# Side-chain changes in a minibinder against a transglycosylase-like protein

The target is a soluble lytic murein transglycosylase-like protein from Methylococcaceae, possibly a single domain of it.

Target sequence: MRTQILLKRAYHDTVTIPMLFLIGAGLTQQPSRIVAPTLKIDANDAHEFPKEAINIDPNNLKIKALSGYIKERFKISENKAATIVSEAFRNGLKQGLQPELILAVIAVESKFKEKAVSPAGARGLMQVLAKAHPKKVKRLGGLPALYDPRKNISLGSHILAQYKDVSNGNIRRTLLRYNGSLSKGSRYPDKVMRIYKQMKTTARLTEQLQLAQASRITVH

The starting design is a helical minibinder of 94 residues.

Starting sequence: MSDDDDAVLDDDEFMVELIAAIVKHPTKEQLGNLVIVVQQQSSSPEAKELAENILRYGEIKENFKSEEDEKELERLIKRIQELTRIVLKKLKEQ

Co-folded model of the target and the binder:
Amino acid sequence: MRTQILLKRAYHDTVTIPMLFLIGAGLTQQPSRIVAPTLKIDANDAHEFPKEAINIDPNNLKIKALSGYIKERFKISENKAATIVSEAFRNGLKQGLQPELILAVIAVESKFKEKAVSPAGARGLMQVLAKAHPKKVKRLGGLPALYDPRKNISLGSHILAQYKDVSNGNIRRTLLRYNGSLSKGSRYPDKVMRIYKQMKTTARLTEQLQLAQASRITVH
Amino acid sequence: MSDDDDAVLDDDEFMVELIAAIVKHPTKEQLGNLVIVVQQQSSSPEAKELAENILRYGEIKENFKSEEDEKELERLIKRIQELTRIVLKKLKEQ
Repeated sequence: MRTQILLKRAYHDTVTIPMLFLIGAGLTQQPSRIVAPTLKIDANDAHEFPKEAINIDPNNLKIKALSGYIKERFKISENKAATIVSEAFRNGLKQGLQPELILAVIAVESKFKEKAVSPAGARGLMQVLAKAHPKKVKRLGGLPALYDPRKNISLGSHILAQYKDVSNGNIRRTLLRYNGSLSKGSRYPDKVMRIYKQMKTTARLTEQLQLAQASRITVH
Repeated sequence: MSDDDDAVLDDDEFMVELIAAIVKHPTKEQLGNLVIVVQQQSSSPEAKELAENILRYGEIKENFKSEEDEKELERLIKRIQELTRIVLKKLKEQ
């Protein structure tokens, strides 16, 4: 009762819409357990999970959700979206970064355009600047390697993690360093953080919609 | 270069794009649960039409046969986006 209302109201940073109250439910809760109206419907439905739910890897479900959203939002092929999202998860695990943060940086830096080149010479999905990291880029295979999604994300994520270390974990300062601006007025961290929350929302809502049983929700 | 307006969506437009992406690439579970959530969150005529259009989209996609079906899917997704905006606005006014 009160928890239902609070969950609906508490999700205000990324979305303030009741349709997204499932996101408050995703605060480390188990599947379909937090959609307050549906929780009251369906004490019995937990025993009826279909066999298909057994095949769901939590990261695999998030990768599919984020890939679908990125494909449609940024107009890239399904295979490219899946590759990029999978590499963000792989490198997030390796570097101790949230995959959704890596994806948010890609969105701001290149809009998922793997061939992007800035006027200053930053290249690829994470806009790695070889001039700032000449030894790392040479070791990677030179400038052409920066157009390879896997190599670009691997190097860009490593650089992002190094800036996180020197920033003592402060994400805003990490992002300012990554962008090359420590200006107080830079909007870069705010843009990245907004998309980061949207990527988190995408993964969480789509997971909740998948794991909620239709019989639990449709019980009168 | 990467312009702020192109990469960053406000919350309402983010939800419009997310709902459209789910509808275009659903599992049966996601589609059915999305329809139920829409109906549970609002009893407005627009929410009812939204739920109906989401179901119709899924039916056509499951039985896809022709170029006419492709045109109807395009019409439905645009209407779904429009209705999502209306439903979101009405919910915020409550």

All structures and outcomes here are computed from a structural model and remain unverified by experiment.

The binder's acidic N-terminal loop reaches target R73, K111 and R194, with binder V8 resting against target K191, R194 and I195. In helix 1, binder F14 lies against target Y69, Q198 and T201, binder L18 against target T202 and L205, and binder K24 and H25 meet target E72. Binder helix 2 runs past target L209, Q210 and A212.

Each step changes the binder and compares the result with the baseline, the best design up to that point.

Step 1. E29A/I36S scores about level with the baseline, which is kept. Binder E29 lies against target Q210, whereas the shorter alanine meets target Q213. Serine at 36 only grazes target I217, and binder Q41 loses target F21. Neither original side chain appears essential in this arrangement.

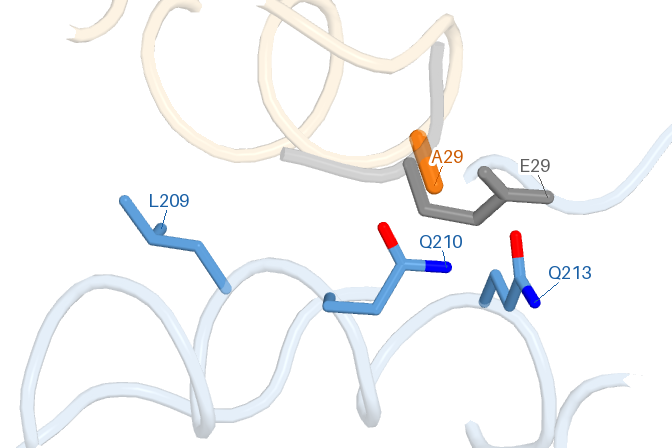
E29A with target L209, Q210 and Q213; in the close-ups the old side chain is gray, the new one orange and target residues blue. These views use one predicted model apiece and draw its polar contacts as dashes; some don't hold up in repeat predictions, and the text doesn't count them.

Step 2. With Q30E/V37I, predicted affinity decreases. Glutamate at 30 stays against target L209 and Q210 and adds a hydrogen bond to the latter. Isoleucine at 37 keeps only a faint contact with target L209, and the binder shifts. An added hydrogen bond does not guarantee a better design, and the contacts leave the decline unexplained.

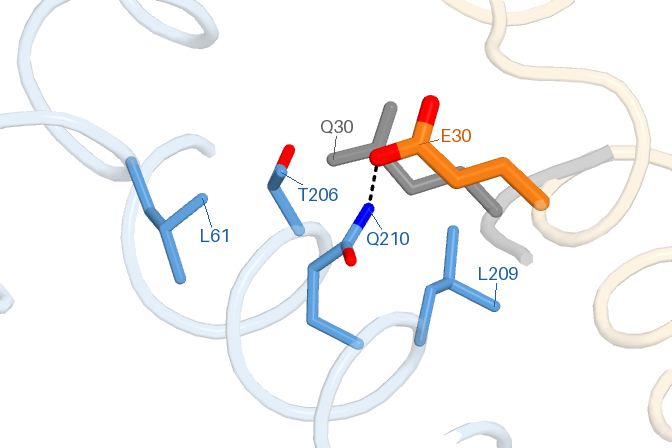
Q30E with target L61, T206, L209 and Q210.

Step 3. D4S/L88V is inferior by the score. Neither position, in the N-terminal loop or helix 4, holds a steady target contact before or after. The binder moves, bringing its I22 against target L205. Any cause is probably indirect, perhaps reduced negative charge or altered packing within the binder.

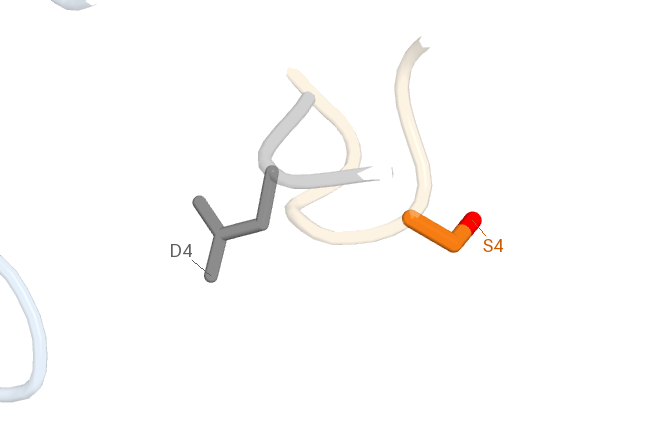
D4S, with the old binder overlaid on the new pose and no target residue near enough to draw.

Step 4. S2H/F14W scores far below the baseline. Position 2 stays clear of the target. Tryptophan keeps the phenylalanine's neighbors, target Y69, Q198 and T201, and hydrogen-bonds to target T202, but the binder shifts and its I22 loses target L209. The larger ring may fit only by displacing helix 1.

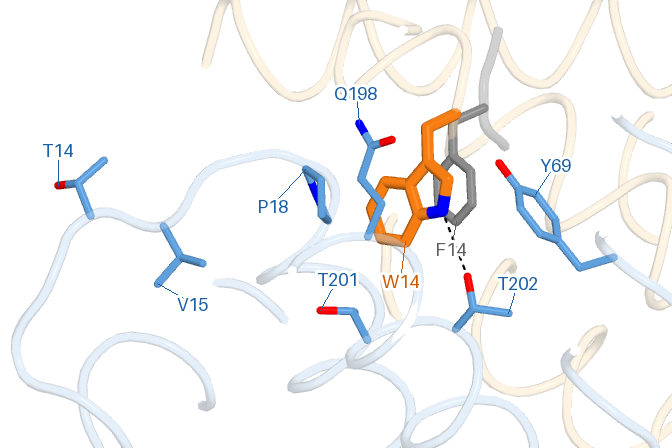
F14W with target Y69, Q198, T201 and T202 among its surroundings.

Step 5. With L18F/H25N/Q41K, predicted affinity increases, and this becomes the baseline. Phenylalanine at 18 keeps target T202 and L205 and extends to target L209. Asparagine at 25 gives up the histidine's contacts with target K71 and E72, and lysine at 41 leaves target F21. As the binder resettles, its E17 reaches target R73 and its I22 reaches target T206. Fuller coverage of a nonpolar patch by the ring is a plausible explanation, though no change is tested alone.

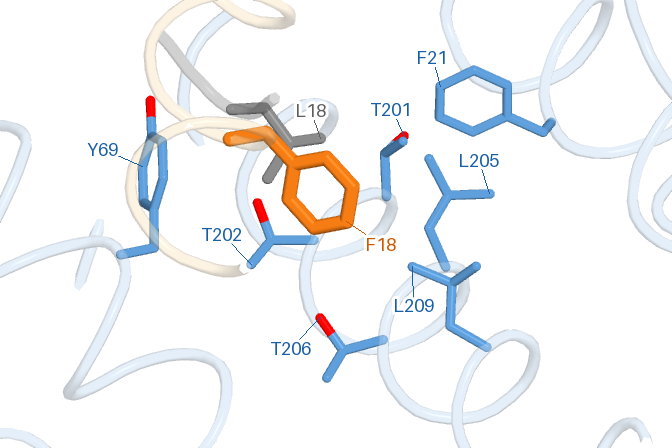
L18F with nearby target residues including T202, L205 and L209.

Step 6. A7L/E29Q/L55Y scores below the new baseline. Leucine at 7 preserves the backbone hydrogen bond to target R73 and adds contacts with target F74, A107, V108, K111 and I195, while binder D6 loses its salt bridge to target K111. Glutamine at 29 drops the hydrogen bond to target Q210, and tyrosine at 55 meets target T16. The added packing may not repay the lost polar interactions.

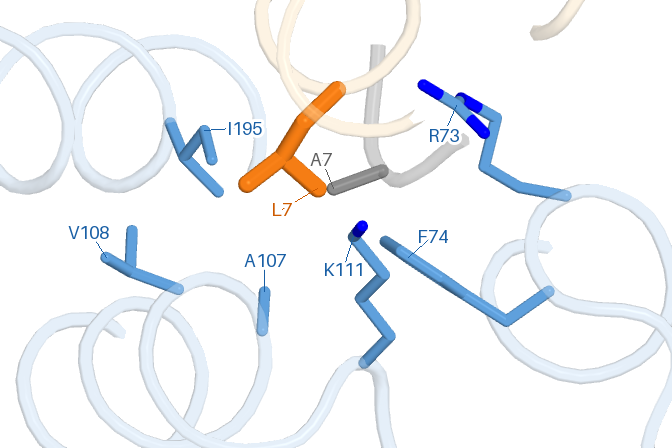
A7L with target R73, F74, A107, V108, K111 and I195.

Step 7. D10W/A21N brings a large decrease in predicted affinity. The model cannot place this variant reliably, so its contacts are unknown. In the baseline, binder D10 only brushes target R194 and Q198, while binder A21 sits against target Y69 and E72. A larger, polar asparagine may not suit that spot, or tryptophan may disturb the loop.

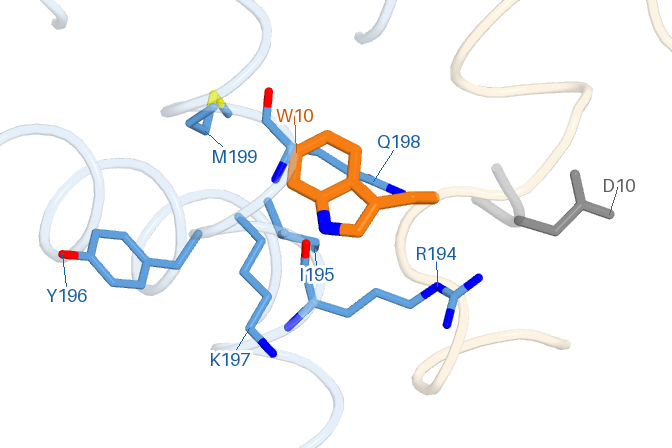
D10W overlaid on the earlier design's pose, beside target residues R194 through M199.

Step 8. D6S/D10T/F18S is far inferior by the score, and no dependable binding arrangement emerges. The changes remove two negative charges, including the one paired with target K111, and the ring covering target T202, L205 and L209. A small, polar serine would leave that patch largely bare, but the separate costs are unknown.

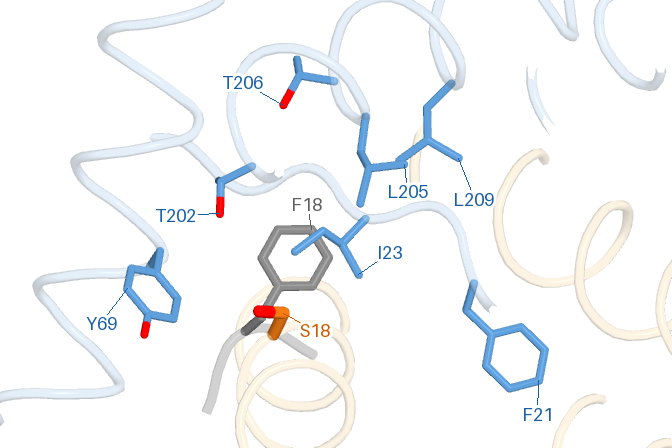
F18S with surrounding target residues including Y69, T202, L205 and L209.

Step 9. D6W/D10Q scores far below the baseline. The binder adopts a different placement: tryptophan at 6 trades the aspartate's partners, target R73 and K111, for target I23, Q30 and P31, and glutamine at 10 hydrogen-bonds to the backbone of target I23. The loop's acidic residues may help direct it to the basic part of the site.

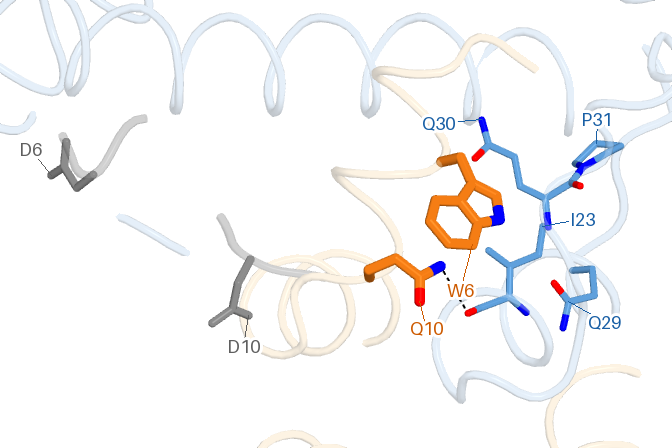
D6W/D10Q near target I23, Q29, Q30 and P31, with the old binder overlaid on the new pose.

Step 10. With A7W/N25R, predicted affinity decreases sharply. Tryptophan at 7 reaches the same target residues as the leucine in step 6, and binder D6 again loses target K111, although binder D5 pairs with target R187. Arginine at 25 merely skims target K71, E72 and E78. Bulk at 7 may push the loop out of its preferred position.

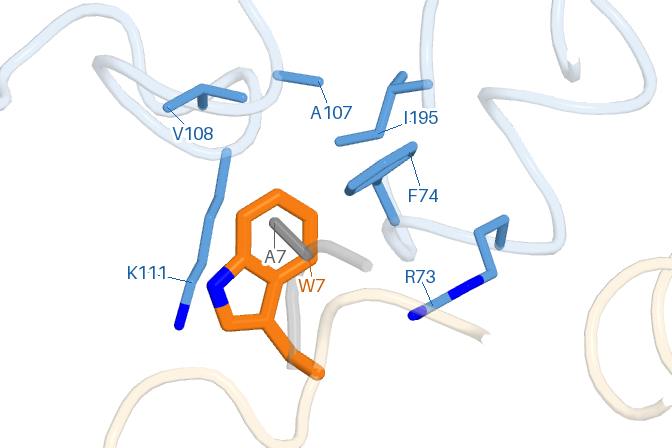
A7W with target R73, F74, A107, V108, K111 and I195.

Step 11. F14Y/F18H/T27Y is greatly inferior by the score, and its placement is uncertain. Both phenylalanines of helix 1 become more polar, and binder T27, which hydrogen-bonds to target Q210, becomes much bulkier. Polar groups are costly to bury without partners, so aromatic character alone may be insufficient at 14 and 18.

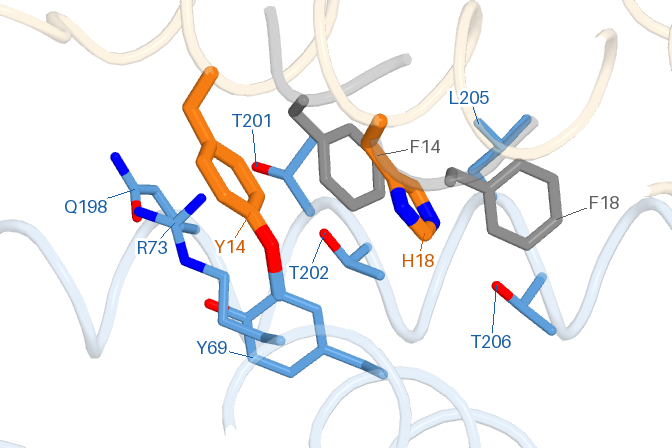
F14Y/F18H with target residues including Y69, Q198, T202 and L205.

Step 12. F14W/E17Q/Q81N scores well below the baseline, by a wide margin, and the model finds no reliable complex. Glutamine at 17 removes a negative charge beside target R73, while binder Q81 has no steady target contact to lose. Tryptophan at 14 also features in step 4, strengthening the suspicion that it is too large.

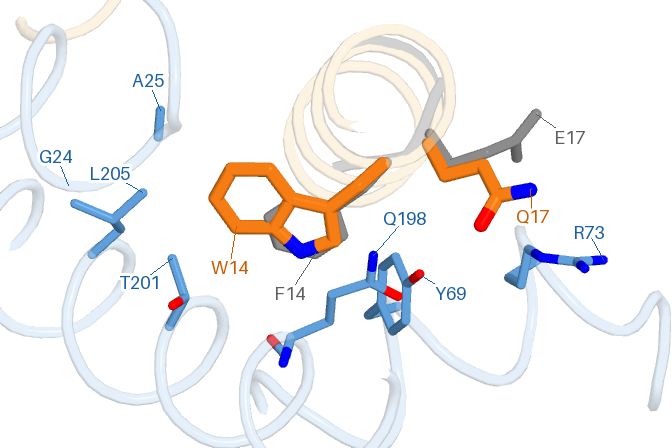
F14W/E17Q overlaid on the earlier design's pose, with target residues including Y69, R73 and Q198.

Step 13. For I22S/V37G, the decrease in predicted affinity is large. Serine gives up the isoleucine's contacts with target T206 and L209, and glycine at 37 only grazes target L20. The binder shifts, its F18 losing target L209 and its D6 losing target K111. Reduced nonpolar contact may be responsible, and glycine could also loosen helix 2.

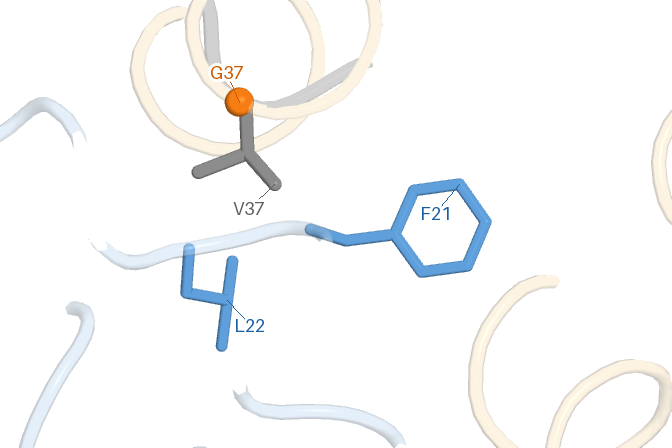
V37G near target F21 and L22, with the old binder overlaid on the new pose.

Step 14. L9E/Q30G is much inferior by the score, with no trustworthy placement. In the baseline, binder L9 leans against target R73 while its backbone hydrogen-bonds to target R194 and Q198, and binder Q30 meets target L209 and Q210. Even among arginines, a negative charge may be a poor substitute for leucine's packing, though the glycine could equally be responsible.

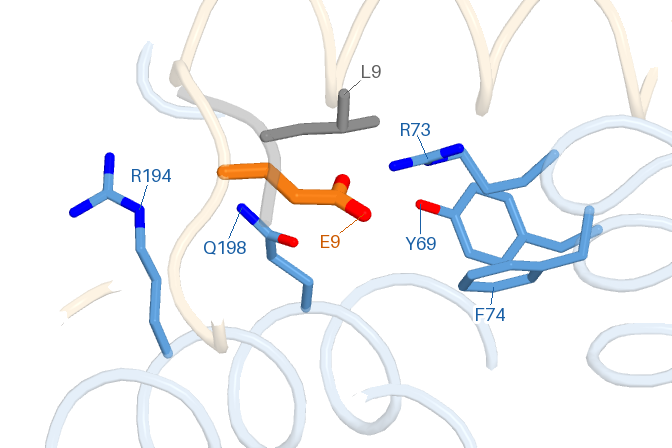
L9E overlaid on the earlier design's pose, with target Y69, R73, F74, R194 and Q198.

Step 15. A7L/F18L scores far below the baseline. Leucine at 7 touches target F74 and K111, and the salt bridge from binder D6 disappears again. Leucine at 18 retains only target L205, and binder E17 leaves target R73. The drop exceeds that of step 6, which also contains A7L, supporting a role for the ring at 18.

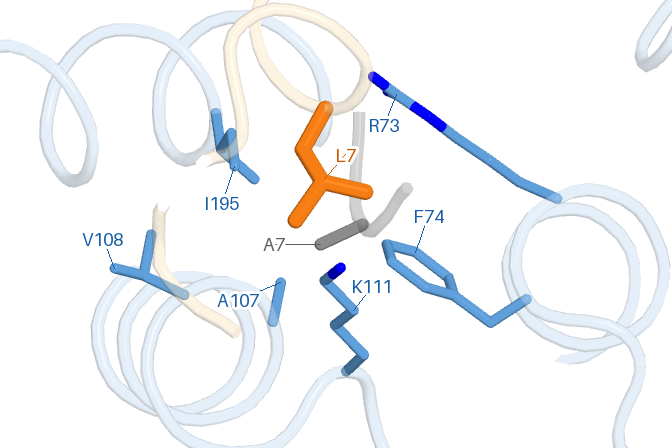
A7L with target R73, F74, A107, V108, K111 and I195.

Step 16. With F14I/K28R, predicted affinity decreases steeply, and the binder's position becomes uncertain. Binder K28 has no steady target contact and its replacement is conservative, so position 14 is the likelier cause. Branched isoleucine probably cannot reproduce the flat ring's fit against target Y69, Q198 and T201.

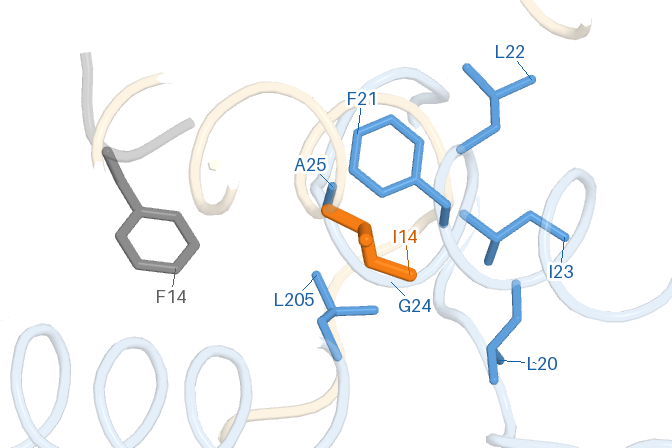
F14I overlaid on the earlier design's pose, with target L20 through A25 and L205.

Step 17. P26F/N33A is superior by the score and becomes the baseline. Proline at 26, in the loop after helix 1, has no steady target contact, whereas phenylalanine reaches target L61, K64, A65 and L209. Alanine at 33 gives up a hydrogen bond to the backbone of target L209 and sits against target A212 and Q213. As the binder shifts, its D11 hydrogen-bonds to target Q198, its E17 forms a salt bridge with target R73, and its F14 trades target T201 for T202. The new ring and a closer approach of helix 2 may both help. Binder D6 loses target K111 here too, so that loss alone cannot explain the earlier declines.

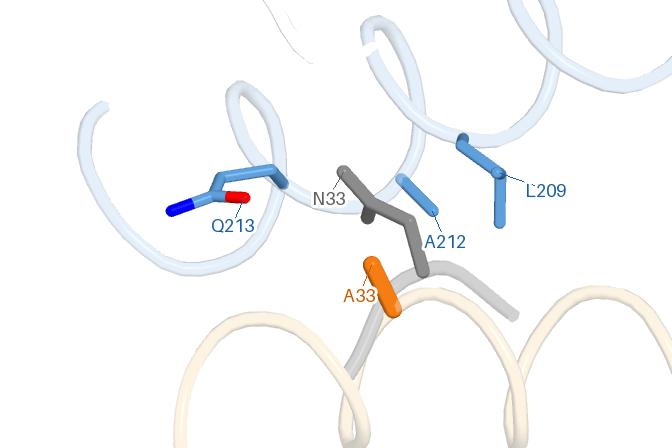
N33A with target L209, A212 and Q213, the old binder overlaid on the new pose.

Step 18. A21V/K24G/I36F scores far below this baseline. Valine at 21 adds target G68 to the alanine's contacts, glycine at 24 drops a faint contact with target E72, and phenylalanine at 36 keeps target A212 but loses R216. Binder F18 also loses target L66 and T206, and binder I22 loses target A65. Valine may wedge helix 1 away, or glycine may destabilize it.

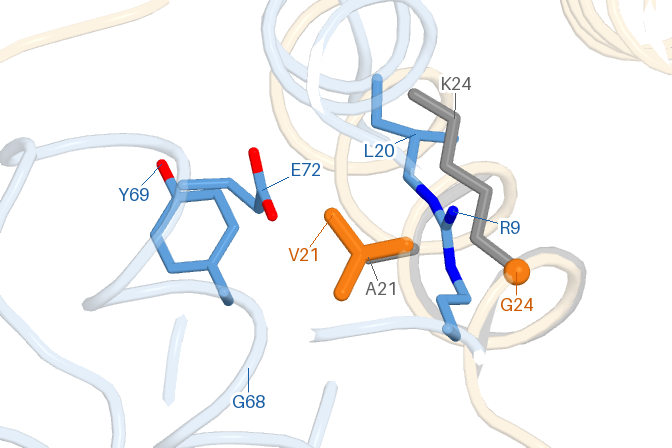
A21V/K24G with target residues including G68, Y69 and E72, the old binder overlaid on the new pose.

The best design overall comes from step 17 and carries L18F/H25N/P26F/N33A/Q41K. It scores above the starting design, and its interface is modelled with confidence.

Final sequence: MSDDDDAVLDDDEFMVEFIAAIVKNFTKEQLGALVIVVQQKSSSPEAKELAENILRYGEIKENFKSEEDEKELERLIKRIQELTRIVLKKLKEQ

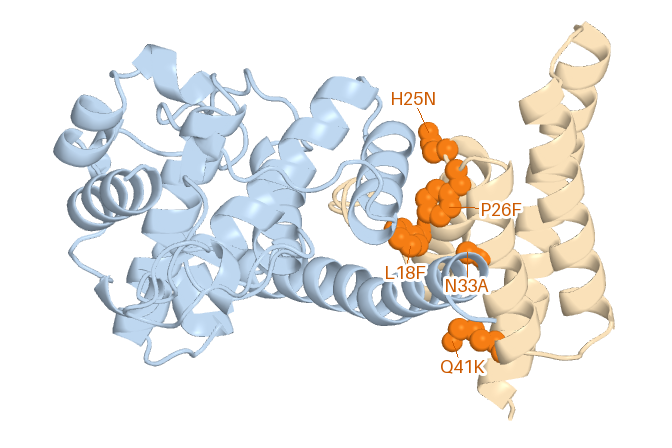
The final complex, with the target pale blue, the binder pale orange and side chains that differ from the start as orange spheres.

## What the predictions favor

Because changes always come in groups, preferences at single positions are inferences. The predictions favor three phenylalanines along the target's helices: binder F14 against target Y69, Q198, M199 and T202; binder F18 against target A65, L66, Y69, T202, L205 and T206; and binder F26 against target L61, K64, A65 and L209. Every variant that replaces F14 or F18 scores far lower, whether the substitute is larger, smaller or more polar.

Around these rings, the favored side chains are alanine at binder 21 and 33, where the helices come close, and aliphatic residues at binder 8, 9, 22, 34, 36 and 37.

The target's basic residues are best met by acidic ones. In the final model, binder D5, D11 and E17 pair with target K111, R194 and R73, respectively. Along the edge, binder N25 now hydrogen-bonds to target K71 and E72, and binder Q30 to target K64. Binder K41 lies near the like-charged target R204, so its presence is no evidence that lysine helps there.

The predictions disfavor variants that add bulk at binder 7 or 21, strip acidic residues from the N-terminal loop, or put glycine into the interface helices. Extra contacts at one residue appear useful only when the rest of the binder remains well seated.